Q: The target is a DprA winged helix domain-containing protein from Nitrospirota: MTRHAAAKLLAIVQERRQIQLEELLSSLPELTWNQVFSLVDELSRRDVIHVQRRGFDYELRVASLPP

The starting antibody Fv is: VH: EVQLVESGGGLVQPGGSLRLSCAASGFTMSRFAMNWVRQAPGKGLEWVGEIDSPSRRYTTHYAESVKGRFTISRDDSKNSLYLQMNSLKTEDTAVYYCARLNSRRPIAEKYGDYNAPWGQGTTVTVSS VL: DIVMTQTPLSLSVTPGQPASISCKSSQSLYLEFFGNFLNWVLQKPGQSPQRLIYEASNRDSGVPDRFSGSGSGTDFTLKISRVEAEDVGVYYCMQLHNDPTFGQGTKLEIK

Folding the sequences together gives this model.
Amino acid sequence: MTRHAAAKLLAIVQERRQIQLEELLSSLPELTWNQVFSLVDELSRRDVIHVQRRGFDYELRVASLPP
Amino acid sequence: EVQLVESGGGLVQPGGSLRLSCAASGFTMSRFAMNWVRQAPGKGLEWVGEIDSPSRRYTTHYAESVKGRFTISRDDSKNSLYLQMNSLKTEDTAVYYCARLNSRRPIAEKYGDYNAPWGQGTTVTVSS
Amino acid sequence: DIVMTQTPLSLSVTPGQPASISCKSSQSLYLEFFGNFLNWVLQKPGQSPQRLIYEASNRDSGVPDRFSGSGSGTDFTLKISRVEAEDVGVYYCMQLHNDPTFGQGTKLEIK
Repeated sequence: MTRHAAAKLLAIVQERRQIQLEELLSSLPELTWNQVFSLVDELSRRDVIHVQRRGFDYELRVASLPP
Repeated sequence: EVQLVESGGGLVQPGGSLRLSCAASGFTMSRFAMNWVRQAPGKGLEWVGEIDSPSRRYTTHYAESVKGRFTISRDDSKNSLYLQMNSLKTEDTAVYYCARLNSRRPIAEKYGDYNAPWGQGTTVTVSS
Repeated sequence: DIVMTQTPLSLSVTPGQPASISCKSSQSLYLEFFGNFLNWVLQKPGQSPQRLIYEASNRDSGVPDRFSGSGSGTDFTLKISRVEAEDVGVYYCMQLHNDPTFGQGTKLEIK
């Protein structure tokens, strides 16, 4: 997984403020589902984005305040 | 009944080409990414590549060992998956399986479909 | 690439006795929102592979309850509580955390 892919994913989440995982996947067709899931987990573990279950999908948003 | 059936295997010389087909039935293929996996004689399983669904713009991804030589395509109107193999090498000798390698819980939950079918395989022999 | 290491590579078991297969990954397969990206696959003699366990511990439909998967992160185990003749074949662990990779396989035979 490259820094370019992570930066692109984060930029989409930042621009949208909130985005569902299904829509994020559609916006990153060059990445596999597994690659997107790994990036989402990595960014969430680093508190760069927050992920919340919404029905059958997940909603992603940027963390409210960086330290 | 969920089923995948491969065809098109055969004997080919090094440097040659073959096209494999996989016919899917019992599920709507366009909802899922599809994969090719191979197994050399007496060896373990090796992933070959993936082609994603139309909603993911049919994006392909390949193992390094086949990148540039193999091309995966699909025709969802025919529920069919294809593997075009060019510049074949003796190390490409294997049984080739098409498979749905399920790790996509949002899709499985949305359609209530947790199946992970594998085909019966088709044999490719690359030999002088 | 994520390297998957299985032990043992060969197992000979008396019918009715338990069997255990270990699978270790070179990096964590756990994703907080999606679980463990680890499947177990069985290839019976002369047959194509078939999935037994998905997300480390969930049995596929039709898989007998004598099969159980456990573990998380980097260490995973497949157990068969009482081996039967129909269980012979090669067992693979497979990760889907990234581009799929398989363990070397564990051949299960009946003594």

Where do they meet?

A: Mainly along target helices carrying Glu22, Leu25, Trp33, Phe37 and Asp41, the loop around Pro29, and strands bearing Val51 and Tyr58. All structures and binding effects here are predicted, not measured. Numbering is sequential along each chain.

Q: Is binding impaired by proline in place of heavy-chain Ala108?

A: Yes, it is predicted to be. The alanine, in CDR-H3, has no stable target contact, and the proline cannot be placed reliably, so contacts don't explain the loss.

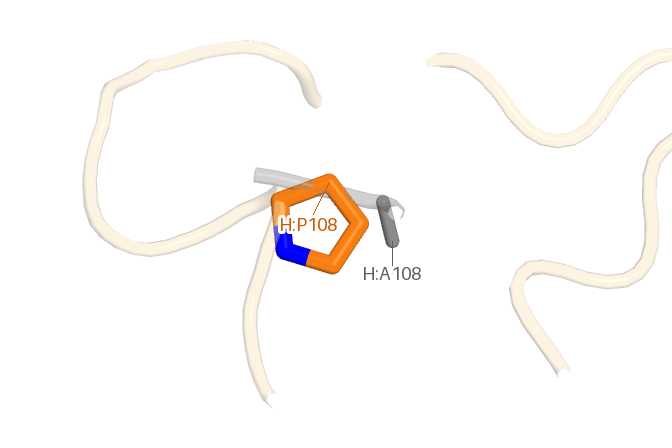
Proline in place of heavy-chain Ala108, old side chain gray and new orange, with no target residue (blue elsewhere) near enough to draw. Each close-up shows one of several predicted models, with close polar atoms joined by dashes; the text follows the consensus of the predictions, so the two can differ.

Q: With phenylalanine in place of heavy-chain Arg104, how does binding compare with the start?

A: It is predicted to be better, making this the running best. Arginine lies against target Trp33 alone, whereas phenylalanine also reaches Leu21 and Phe37. This hydrophobic patch may be a poor home for a long, positive side chain.

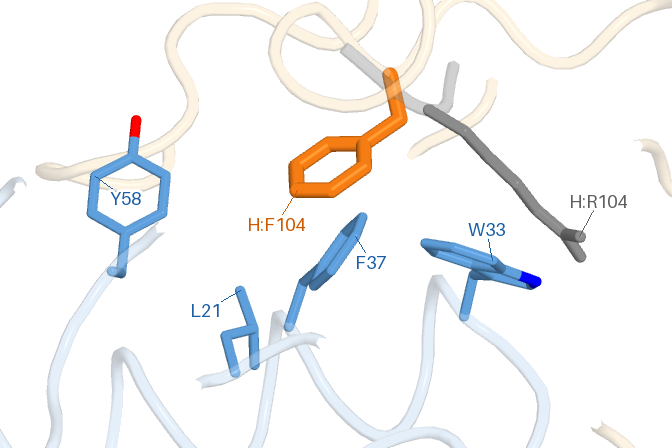
Phenylalanine in place of heavy-chain Arg104, with target Leu21, Trp33 and Phe37.

Q: Does leucine in place of light-chain Phe33 make a stronger binder or a weaker one?

A: A far stronger one in the predictions, and it becomes the running best. This CDR-L1 residue keeps touching target Val51, trades Ser44 for Val40 and Asp41, and moves its backbone hydrogen bond from Tyr58 to Asp41. A like-charge encounter between light-chain Glu32 and target Asp41 also disappears. The smaller side chain probably lets the loop settle against the helix.

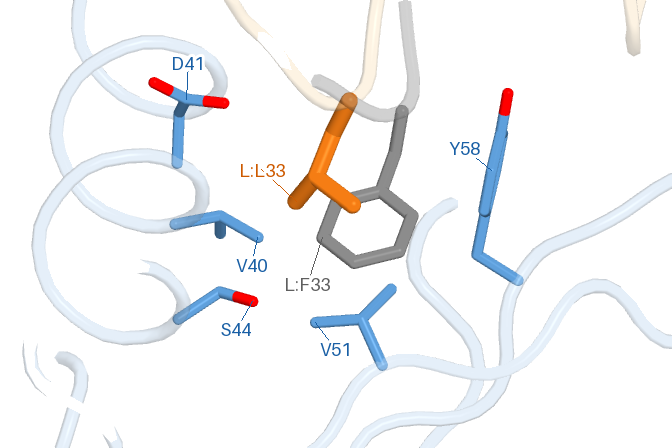
Leucine in place of light-chain Phe33, with target Val40, Asp41 and Val51.

Q: Characterise the effect of aspartate in place of heavy-chain Phe104.

A: Neutral: predicted binding is about the same, so phenylalanine stays. Aspartate keeps target Trp33 but loses Leu21, Phe37 and Tyr58. New contacts nearby, including heavy-chain Pro106 against target Phe37, may compensate.

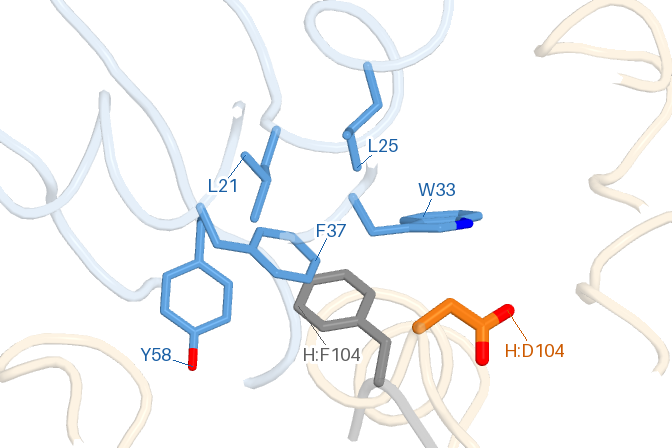
Aspartate in place of heavy-chain Phe104, with target Trp33 and Phe37.

Q: Is binding impaired by phenylalanine in place of heavy-chain Arg57?

A: No, it's predicted to be preserved, and arginine stays. Either side chain rests on target Pro29, suggesting that this CDR-H2 contact needs no charge.

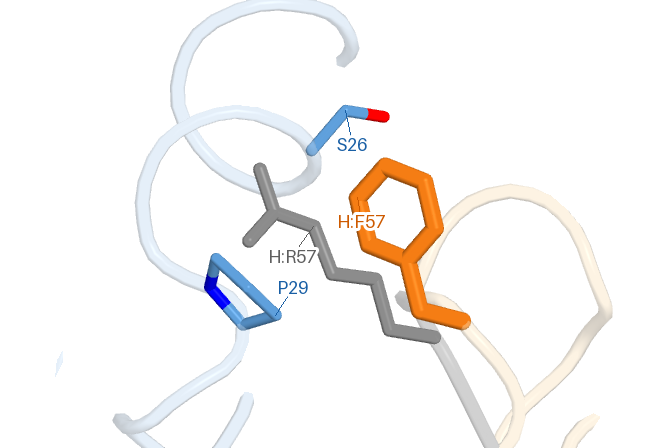
Phenylalanine in place of heavy-chain Arg57, with target Ser26 and Pro29.

Q: With lysine in place of light-chain Leu31, how does the variant compare with the running best?

A: It is predicted to bind far worse. Lysine keeps leucine's contacts with target Phe37, Ser38 and Asp41, and even adds a hydrogen bond to Ser38. Partly burying its charge may cost much more than that bond repays.

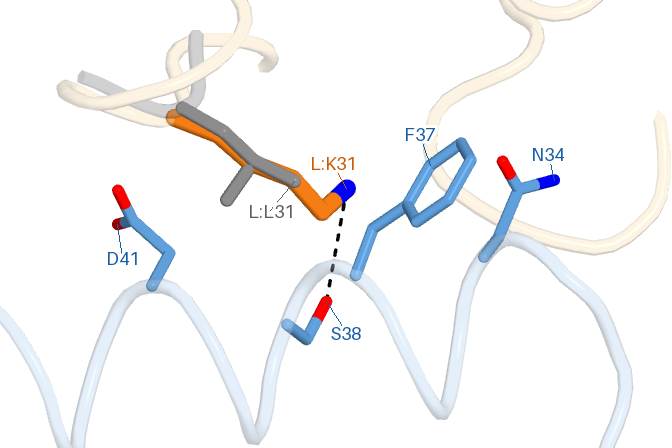
Lysine in place of light-chain Leu31, with target Phe37, Ser38 and Asp41.

Q: Which describes the variant with isoleucine in place of heavy-chain Asp52: stronger or weaker?

A: Weaker, as modelled. Aspartate accepts a hydrogen bond from target Trp33, which isoleucine only grazes. Heavy-chain Arg56 also loses contact with that tryptophan, so the mutation may unsettle its neighbours.

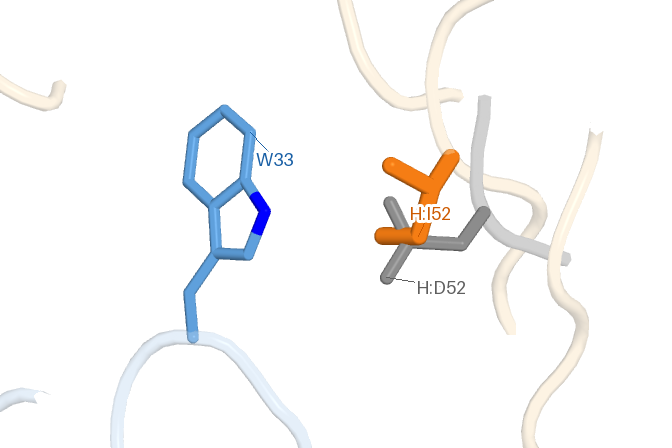
Isoleucine in place of heavy-chain Asp52, with target Trp33.

Q: Characterise the effect of tyrosine in place of light-chain His97.

A: Neutral: computed binding is essentially unaltered, and histidine stays. This CDR-L3 position hydrogen-bonds to target Asn34 through its backbone, which either residue can do.

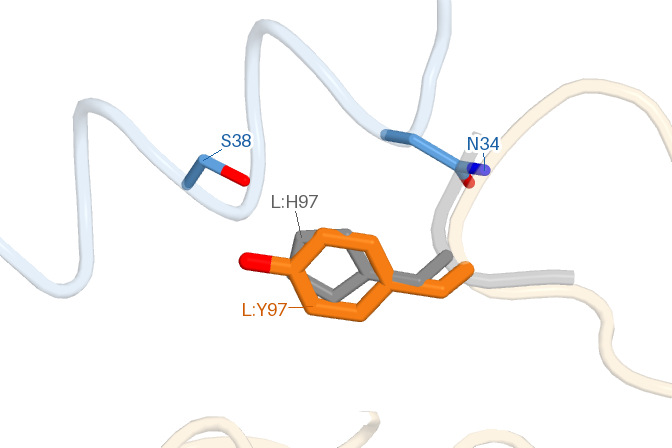
Tyrosine in place of light-chain His97, with target Asn34 and Ser38.

Q: Is binding impaired by glycine in place of light-chain Glu32?

A: Yes, predicted binding falls. The backbone hydrogen bond to target Asp41 survives, but packing against Arg45 goes with the side chain. Glycine may also make the loop more flexible and costlier to hold in position.

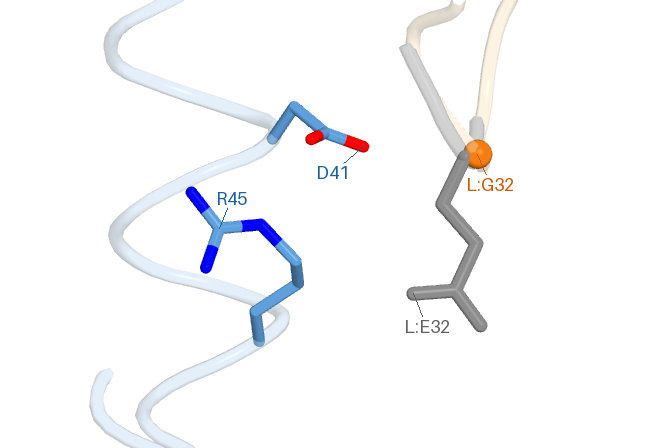
Glycine in place of light-chain Glu32, with target Asp41 and Arg45.

Q: With threonine in place of heavy-chain Phe104, how does binding compare?

A: It is expected to be comparable, so the running best stands. Threonine touches only target Phe37. Since aspartate also matches phenylalanine, the earlier gain probably owes more to removing arginine than to adding a ring.

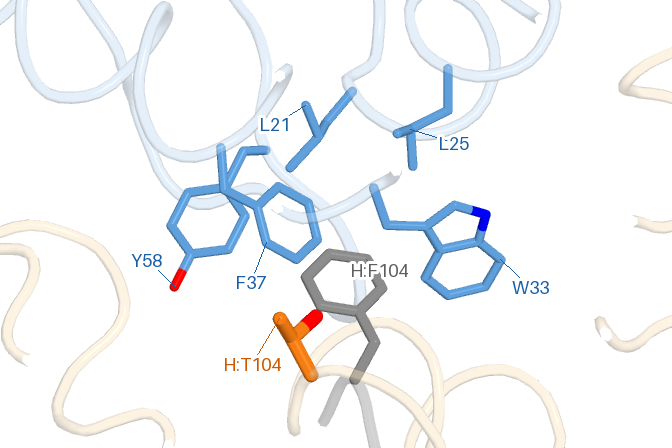
Threonine in place of heavy-chain Phe104, with target Trp33 and Phe37.

Q: Does tyrosine in place of heavy-chain Arg56 give a stronger binder or a weaker one?

A: A far weaker one, by prediction. Arginine hydrogen-bonds to the backbone of target Leu25, Leu28 and Leu31, where a helix runs into a loop. Tyrosine lies against target Glu22 and Leu25 but makes none of those bonds. Arginine's guanidinium can donate to several carbonyls at once, which a lone hydroxyl is unlikely to match.

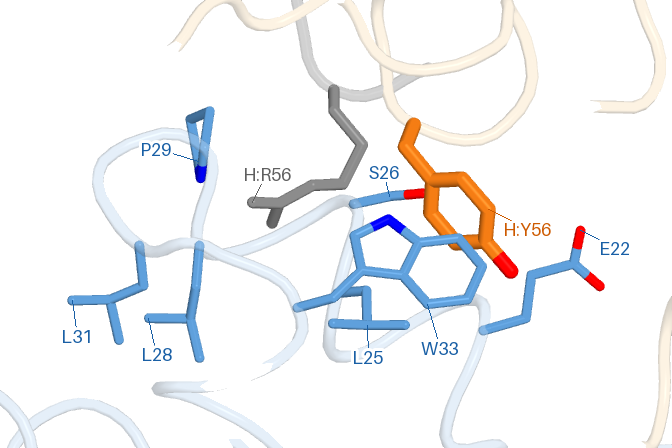
Tyrosine in place of heavy-chain Arg56, with target Leu25, Leu28 and Leu31.

Q: Characterise the effect of tryptophan in place of heavy-chain Arg56.

A: Unfavourable: predicted binding suffers. Tryptophan touches target Glu22, Leu25 and Trp33, but again the backbone bonds vanish. New hydrogen bonds from heavy-chain Glu50, Ser55 and Arg57 may explain why the loss is smaller than with tyrosine.

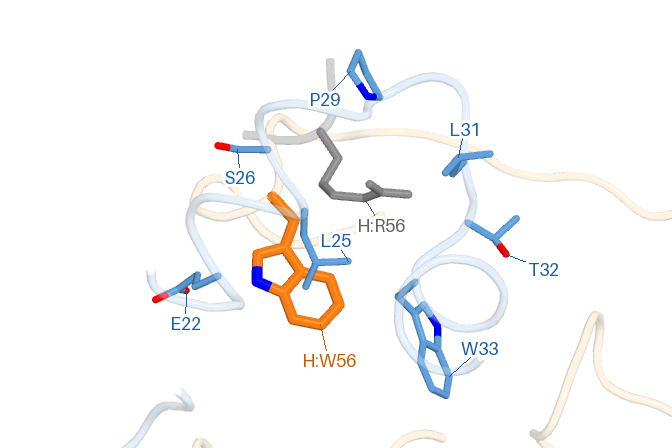
Tryptophan in place of heavy-chain Arg56, with target Glu22, Leu25 and Trp33.

Q: Is binding impaired by tryptophan in place of heavy-chain Arg57?

A: No, modelled binding is preserved, and arginine stays. Tryptophan still meets target Pro29 and adds a hydrogen bond to the backbone of Ser26. That bond may merely replace one with water.

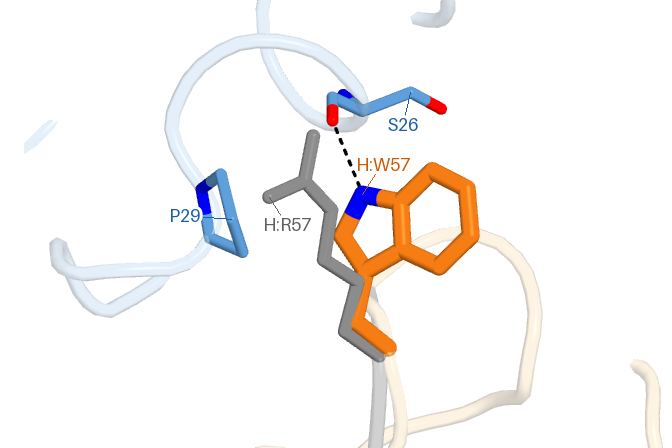
Tryptophan in place of heavy-chain Arg57, with target Ser26 and Pro29.

Q: With phenylalanine in place of light-chain Leu31, how does the variant compare with the running best?

A: It is computed to bind far worse. The ring keeps leucine's partners and adds target Asn34, but light-chain Leu33 no longer packs against target Asp41. Together with lysine, this suggests a snug space suited to a compact, uncharged side chain.

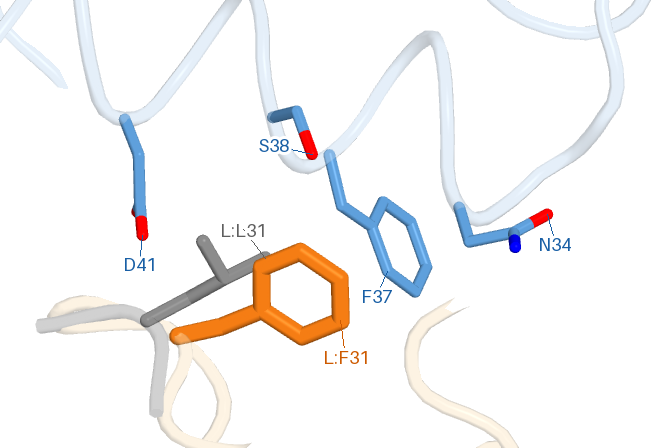
Phenylalanine in place of light-chain Leu31, with target Asn34, Phe37 and Asp41.

Q: Is the binder stronger or weaker with valine in place of heavy-chain Arg57?

A: Neither; it is predicted to bind equivalently, and the running best is unchanged. Even small valine reaches target Pro29, so that contact seems to ask little of size or chemistry.

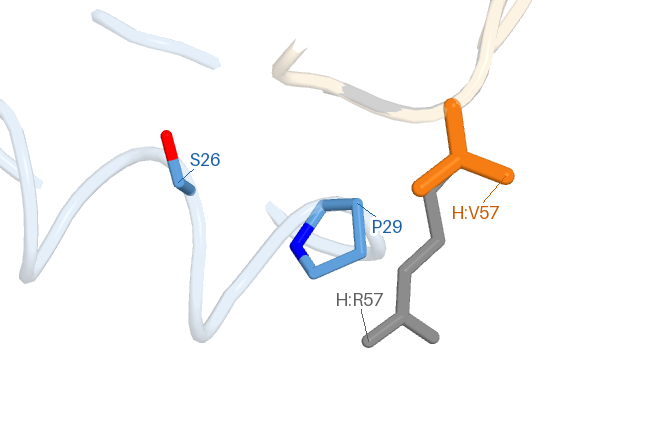
Valine in place of heavy-chain Arg57, with target Ser26 and Pro29.

Q: Characterise the effect of tyrosine in place of heavy-chain Ile107.

A: Favourable: predicted binding improves, and this becomes the running best. Tyrosine keeps isoleucine's contacts with target Glu22 and Trp33, extends to Asp57, and hydrogen-bonds to both Asp57 and the Glu22 backbone. Heavy-chain Pro106 and Tyr111 gain packing too, although heavy-chain Asp52 loses its bond to target Trp33. A ring with a polar tip seems to suit this partly aromatic, partly acidic surface.

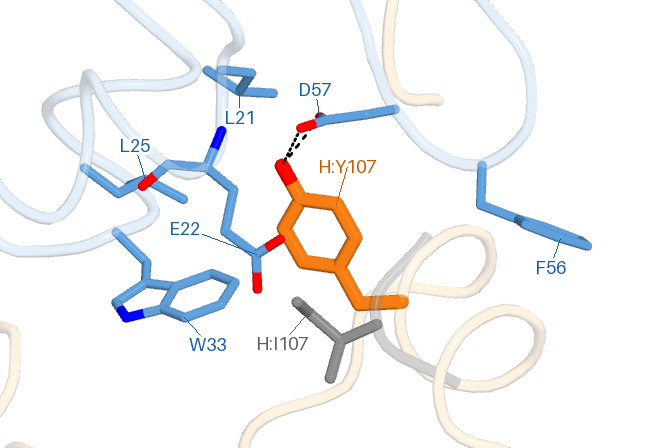
Tyrosine in place of heavy-chain Ile107, with target Glu22, Trp33 and Asp57.

Q: Is binding impaired by leucine in place of heavy-chain Tyr107?

A: Yes, it is expected to weaken, so tyrosine stays. Leucine only brushes target Glu22 and Trp33 and forms neither hydrogen bond, while heavy-chain Tyr111 lets go of target Glu22. Heavy-chain Asp52 regains its bond, apparently too little to compensate.

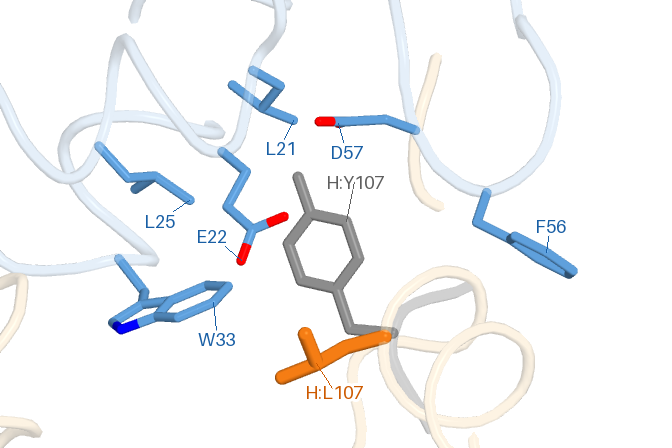
Leucine in place of heavy-chain Tyr107, with target Glu22, Trp33 and Asp57.

Q: Which variant ranks highest overall?

A: The one combining heavy-chain Phe104 and Tyr107 with light-chain Leu33. It is predicted to bind far better than the start, with a confidently modelled interface. Its sequence is: VH: EVQLVESGGGLVQPGGSLRLSCAASGFTMSRFAMNWVRQAPGKGLEWVGEIDSPSRRYTTHYAESVKGRFTISRDDSKNSLYLQMNSLKTEDTAVYYCARLNSFRPYAEKYGDYNAPWGQGTTVTVSS VL: DIVMTQTPLSLSVTPGQPASISCKSSQSLYLELFGNFLNWVLQKPGQSPQRLIYEASNRDSGVPDRFSGSGSGTDFTLKISRVEAEDVGVYYCMQLHNDPTFGQGTKLEIK

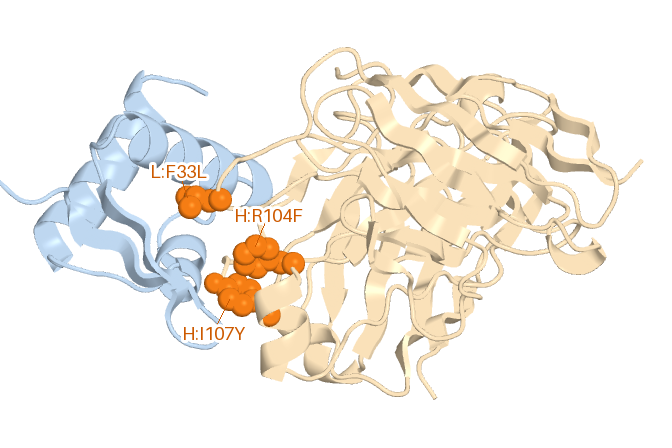
The final complex, target pale blue and binder pale orange, with side chains that differ from the start as orange spheres.

Q: What does this target want from a binder?

A: On the heavy chain, the predictions favour Arg56 for bonding to the target backbone around Leu25 to Leu31, and Tyr107 for spanning target Glu22 and Asp57. On the light chain, they favour medium-sized aliphatic side chains, Leu31 and Leu33, against the target helix bearing Phe37 and Asp41, with light-chain Glu32 reaching target Arg45.

Heavy-chain position 104 accepts phenylalanine, aspartate or threonine, but arginine fares worse. Heavy-chain position 57 and light-chain position 97 tolerate the mutations tried.

The predictions disfavour lysine or phenylalanine at light-chain 31, glycine at 32 and phenylalanine at 33. On the heavy chain, they disfavour isoleucine at 52, aromatic replacements at 56, leucine at 107 and proline at 108. An added contact alone is no assurance of better predicted binding, since the side chain's charge and shape must also suit its surroundings.